Minibinder design against a Setaria TF-B3 domain-containing protein

The target was a TF-B3 domain-containing protein from the grass Setaria, and the sequence used may represent only one domain of it. The site lay mostly on beta strands and their neighbouring loops, with a hydrophobic patch beside a cluster of basic side chains. All structures and binding outcomes described here came from a structure prediction model, not from experiment.

Target sequence: MASSSSGCHGAATAKHRCVLLRFTRDSLRIPDELAAEIAAEEALVVGSHSKVWRVGIGWDGDGALLGRGWRAFAAACGVESGWFLVLRHRSRGLLTLKAFDDDRCLTELGAQTTAPAVEATTNYKGASRKPQFINVFPTKSMGKMLIPARFAQHYIPKDHLNNRMVIISGPLGKVCPIELEMNQSSMFFAGGWSQFMAFHGITEADALLLRYEGNMAFTIKVLG

Starting binder sequence: NYFRNLLKHIINQVNAYKEEYGGVDDDDDDDDDDDDDDDDTKSKSKKRMKKFLLSALKMMKKFLKASGSKESKQLIKQVESLEKQAKKV

In silico complex, binder last:
């Protein structure tokens, strides 16, 4: 396995690959490259309340997967079949993940559980996360990007919509003003969006992670 | 007035930034490889938001300079004042 960079780019920057996956069965299909990078029989997956779960890495005729223990992890952490997951390999097989529900909105792991008996650690990392959603483009996007309805309803202030403007930062750090378009109950990034995609080299083949920073500002990351 | 509305939006963001982070220390590490994964501490969030705001103000100044009007020159001075305010936080 020689997928690591020949230079110091990945090693010097501690480059951490974020992978978009879809959970559809009792196991989680992962890229062969991720499994090879971990190079172990088990991954360490961070779940709700920062608990670490050992999950077996397996291989079948179709490639690598998280198998043994994955179903128990998903059940305990409230991750449902059909959801999108963004996994990040930190080091030495440690995986952190974000779960995005059927509405493509970031969901806190274990939000339904009431099992934290110890309140000594009141500042969980996940508890301070900003609102986020995933965008996967349809076959034809027409130069606009739909904001998930539940996301817009919960997090985008209605009283700020008379300006219909957001400011968005992309992967290259450029900030662009984008016009919001309202169409019945749907909200889109519209005016300026095509130029934003062009500036950042984003195509409709890419999946995006969008974080709402508050005050009509977003940051966008391209998922691999 | 497109530029005036955009500037009003940025002013609101600078004010929110000052309110949220005015008492937050800057003694975080200067690690460039933050991959911006949900860091979590207020110190890291402050650095990310400061970088975002300064980039937005730079963008605004660039648009106004390209316009070249008298009105734009007045707005450039306001943008430069906002830059100073954001840097002080």

The 89-residue binder had two helices joined by an aspartate-rich loop. Helix 1 lay against target M165, I167, P177, N215 and M216, and helix 2 against a surface that included I167, S169, V175, P177 and E213. The loop formed salt bridges with target R88, R90, K98 and K221. In each round, a script changed one or two binder residues in the current lead, the best design up to that point, and the variant was compared with that lead.

Round 1. The change was Q13V, in helix 1, where the glutamine had rested on target N215 and hydrogen-bonded to its backbone. It was predicted to be helpful, and the variant became the current lead. V13 only grazed target I167 and N215. Elsewhere, binder A56 gained contact with target V175, while binder D38 exchanged its bonds to K98 and Q132 for a salt bridge with R90. The hydrogen bond was evidently dispensable, and a compact nonpolar side chain may have let the helices settle better.

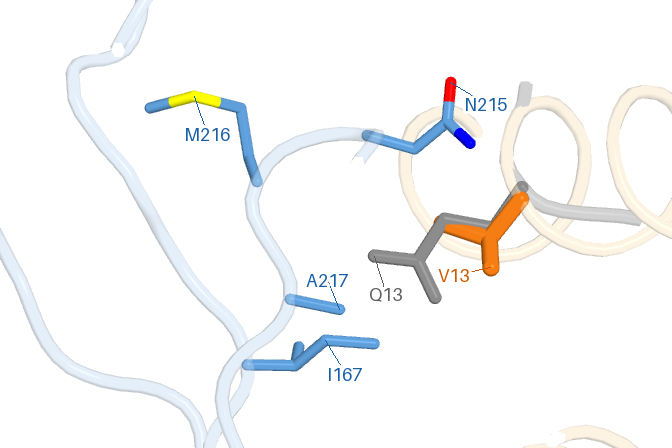
Q13V beside target I167, N215, M216 and A217, with the old side chain in gray, the new one in orange and target residues in blue. Each close-up shows one of several predicted models, with close polar atoms joined by dashes; the description keeps to bonds found in a majority of the models.

Round 2. A56V enlarged a helix 2 alanine that sat against target V175. This was computed to be strongly unfavorable and was not kept. The valine reached both I167 and V175 on the target, but binder S55 lost its hydrogen bond to target G173, M49 left target E213, and D36 lost a salt bridge with target R88. The branched side chain probably propped the helix away from a surface that alanine already fitted closely.

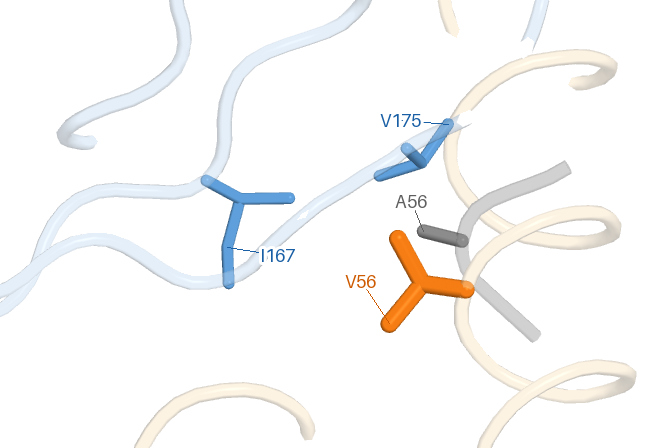
A56V with target I167 and V175.

Round 3. R48Y replaced a helix 2 arginine that formed a salt bridge with target E213 and leaned on R211, close to the like charges of R211 and K130. The prediction was that the change was harmful, so the lead stood. Y48 lay against target T219, and the binder shifted, rearranging the loop's salt bridges. The pairing with E213 seems to have been worth more than relief from the nearby positive charges.

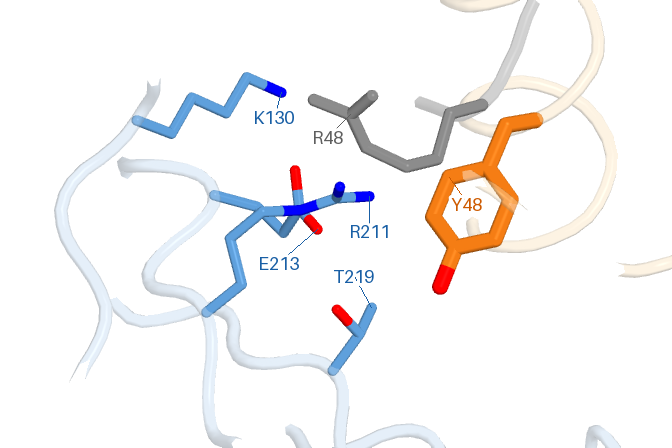
R48Y among target K130, R211, E213 and T219.

Round 4. S55Q altered a helix 2 serine that touched target V175 and hydrogen-bonded to the backbone of G173. It was predicted to be harmless but brought no gain, and was not adopted. Q55 made only glancing contact with target G173, K174 and V175. The serine's hydrogen bond therefore appeared inessential, and the flexible glutamine could presumably bend out of the way.

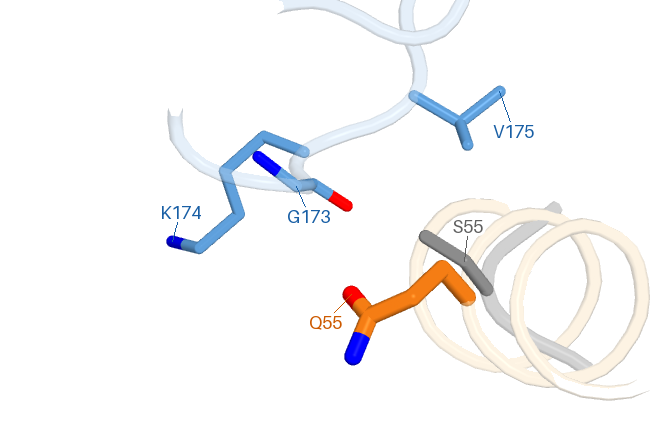
S55Q next to target G173, K174 and V175.

Round 5. S55W put tryptophan in place of the same serine, with its contacts to target G173 and V175. The computed effect was very unfavorable, and the lead was unchanged. The variant could not be placed on the target with confidence, so its contacts were unknown. A large, rigid ring probably could not escape the target backbone as glutamine had.

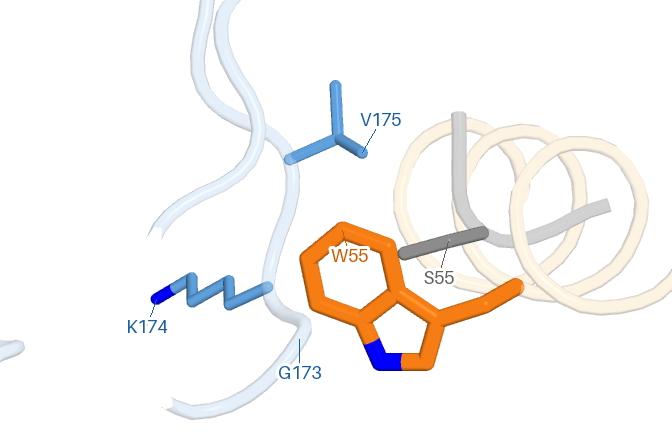
S55W laid onto the earlier design's pose, near target G173, K174 and V175.

Round 6. K8Q+D37P combined changes in helix 1 and the loop. K8 had no consistent target partner, and D37 only brushed target R88, K98, Q132, L209 and R211. Together they were computed to be favorable, and both were carried forward. Neither new residue held a stable contact, although binder D38 regained its salt bridge with target K98. Proline may have stiffened the loop, or losing the lysine may have suited a basic target, but the two effects could not be separated.

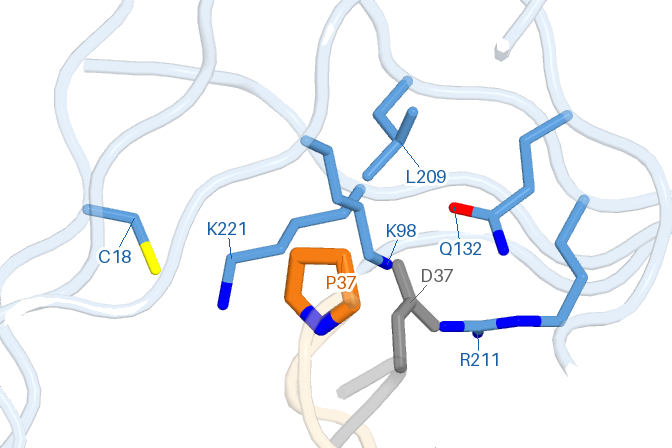
D37P with target C18, K98, Q132, L209, R211 and K221.

Round 7. M59E introduced a charge in helix 2, where methionine had lain across target V175 and C176. It was predicted to be very harmful and was dropped. E59 contacted target K174 instead, and binder S55 lost a hydrogen bond to the backbone of V175. Uncovering the hydrophobic patch and bringing a carboxylate near it likely cost more than new loop contacts with target R90 and K130 returned.

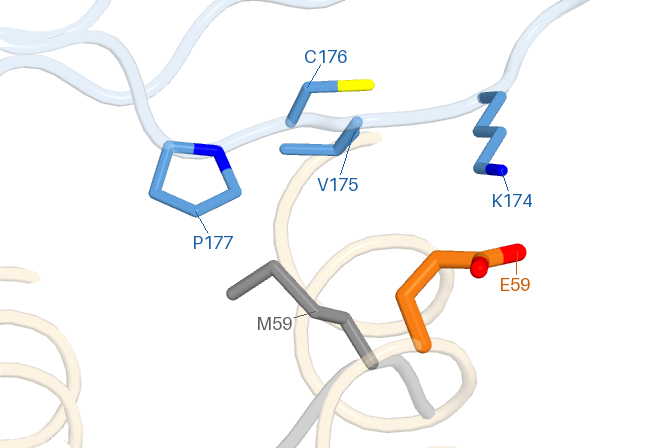
M59E beside target K174, V175, C176 and P177.

Round 8. D40E lengthened an acidic loop residue that had only skimmed target A127. The result was computed to be unfavorable, leaving the lead in place. E40 was just as loosely associated, now with target S128. The binder moved, gaining loop salt bridges while losing the one between binder E20 and target K130, and the bond from S55 to target V175. The slight contacts at position 40 did not explain the outcome.

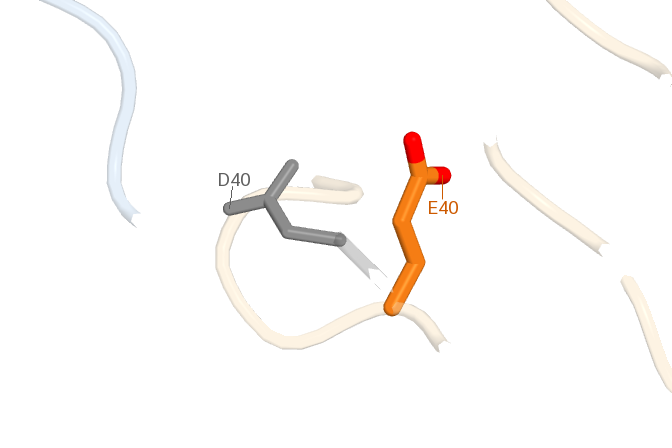
D40E with the old binder laid onto the new pose and no target residue close enough to be drawn.

Round 9. L6W+E20Q changed two helix 1 residues: L6 had sat on target M165 and P177, and E20 had formed a salt bridge with target K130. The pair was predicted to be strongly harmful, and neither was retained. W6 kept the leucine's partners, but Q20 had no lasting contact. The pose moved, and binder R48 and M49 both lost target E213. Extra bulk at position 6, the missing charge at 20, or both could have been responsible.

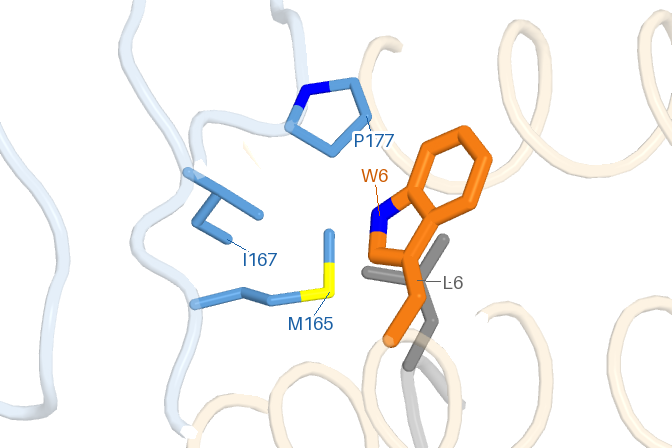
L6W against target M165, I167 and P177.

Round 10. P37D+S55F restored the loop aspartate and put a ring on helix 2. P37 had no regular partner, whereas S55 hydrogen-bonded to the backbone of target G173 and V175. This combination was computed to be highly unfavorable and was discarded. No reliable binding pose emerged. Crowding at position 55 would agree with the tryptophan result, though removing the proline may also have contributed.

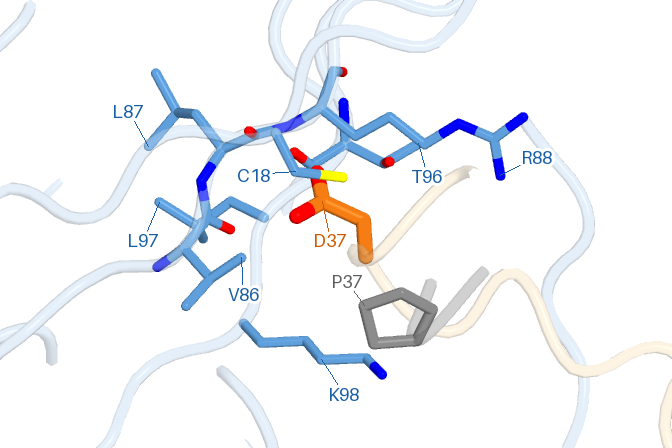
P37D laid onto the earlier design's pose, near target residues including R88, T96 and K98.

Round 11. A16T+F52Y changed one residue in each helix. A16 had lightly touched target N215, while F52 was nestled among target I167, I168, S169, V175, A217 and T219. Predicted to be very harmful, the pair was set aside. The variant's position on the target was too uncertain to assign contacts. The tyrosine hydroxyl may not have fitted this snug, largely nonpolar site, but the threonine could not be excluded as a cause.

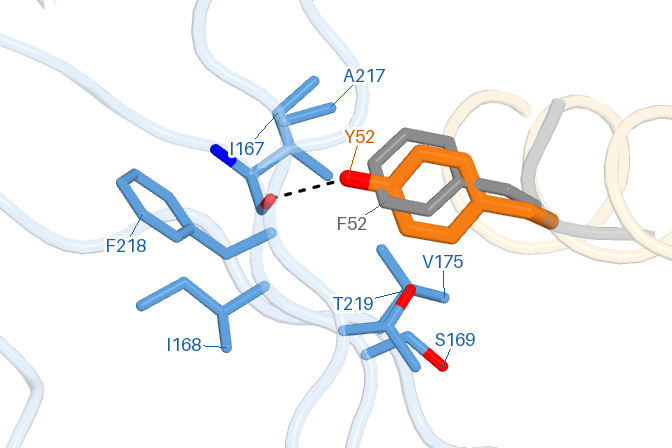
F52Y with target I167, I168, S169, V175, A217, F218 and T219.

Round 12. F52S, made alone, replaced the ring that covered those same target residues with a small polar side chain. It was computed to be severely unfavorable, and the lead stayed as it was. Again the model found no dependable pose. This suggested that F52 was a central anchor, filling space that serine could not.

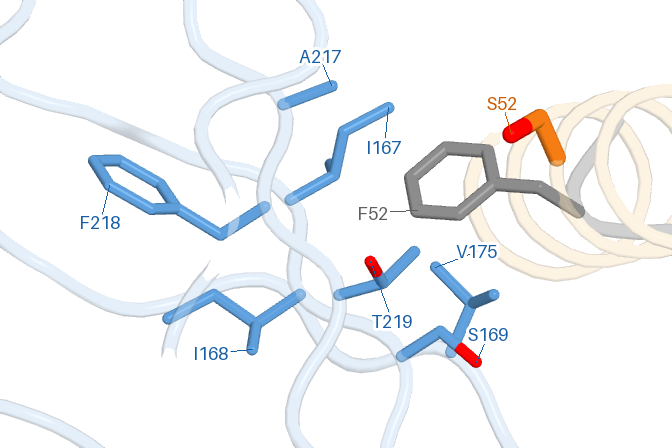
F52S laid onto the earlier design's pose, with target residues including I167, S169, V175, A217 and T219.

Round 13. H9T replaced a helix 1 histidine that lay on target V166, I167 and M216 and hydrogen-bonded to the backbone of N215 and M216. The change was predicted to be helpful and gave a new lead. T9 hydrogen-bonded to target N163 and the backbone of M165. As the pose shifted, binder Y2 reached target E179 and N5 engaged target N163, while the salt bridge from E20 to target K130 was lost. The shorter polar side chain apparently let helix 1 seat itself nearer N163.

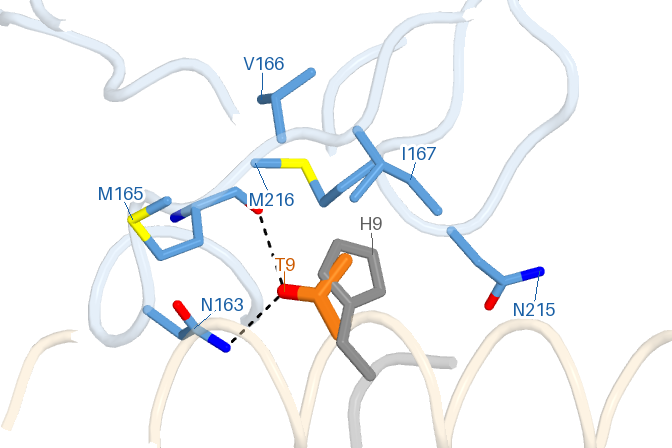
H9T among target N163, M165, V166, I167, N215 and M216.

Round 14. D39E+F52I altered the loop and helix 2. D39 had paired with target R90, and F52 had covered target I167, S169, V175, A217 and T219. The computed outcome was unfavorable, so neither change was kept. E39 merely grazed target K125. I52 kept I167, S169 and T219 and added E213, but lost V175 and A217, and the shifted binder gave up the bond from T9 to target M165. Isoleucine may have filled the site only partly, although the lost salt bridge could also have mattered.

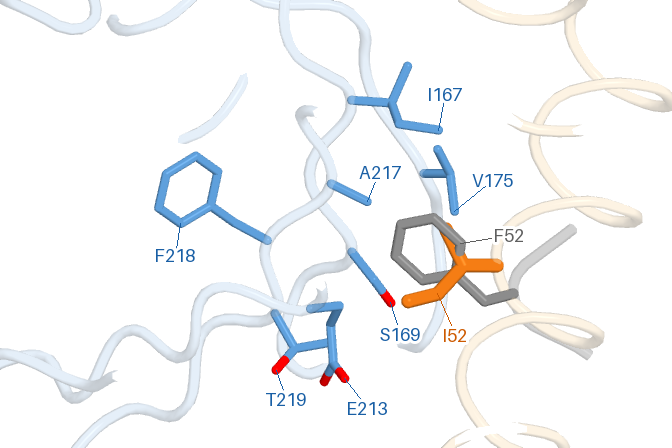
F52I with target residues including I167, S169, V175, E213, A217 and T219.

Round 15. S55G removed the serine side chain, which touched target V175 and hydrogen-bonded to the backbone of G173 and V175. This was predicted to be harmless, with no advantage, and serine was retained. G55 kept only a faint contact with V175. Along with the other variants here, this suggested that avoiding rigid bulk mattered more than hydrogen bonding.

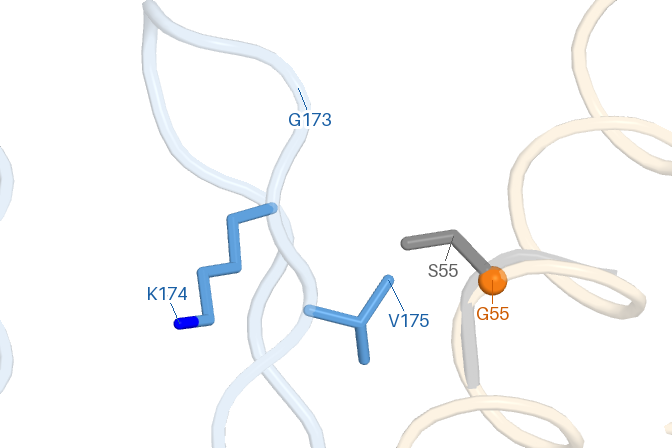
S55G beside target G173, K174 and V175.

The best design overall was the lead from round 13, carrying K8Q+H9T+Q13V+D37P. Its predicted binding was far better than that of the starting design, and its interface was modelled with confidence.

Final binder sequence: NYFRNLLQTIINVVNAYKEEYGGVDDDDDDDDDDDDPDDDTKSKSKKRMKKFLLSALKMMKKFLKASGSKESKQLIKQVESLEKQAKKV

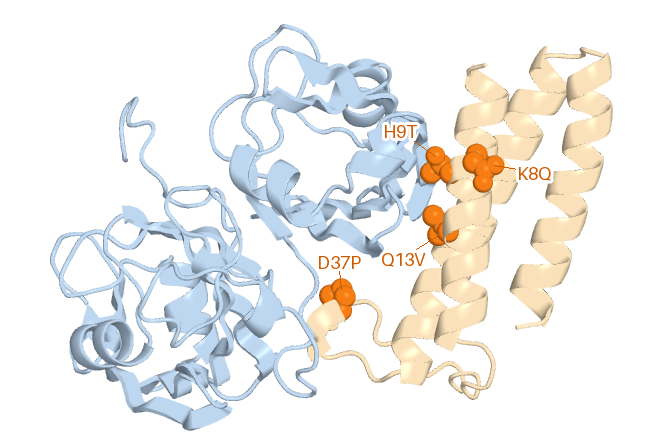
The whole final complex, with the target in pale blue, the binder in pale orange and side chains that differ from the start as orange spheres.

The predictions favored a binder that covered the target's hydrophobic strands closely. Helix 2 did best with phenylalanine at 52 over target I167, V175 and A217, alanine at 56, and methionine at 59 against V175 and P177. Arginine at 48 was preferred to tyrosine, probably for its pairing with target E213. In helix 1, the predictions favored compact residues: threonine at 9, bonding to target N163 and M165, and valine at 13 beside N215. Binder Y2, L6, I10 and F63 completed the packing, though none was changed alone.

The modelled loop offered aspartates at 35, 36, 38 and 39 to the basic target residues R88, R90, K98, R129 and R211, with partners that often changed between variants. Proline at 37 and glutamine at 8 were supported only as a pair. The predictions argued against a small polar residue at 52, aromatic rings at 55, branching at 56, negative charge at 59 and a longer acidic side chain at 40.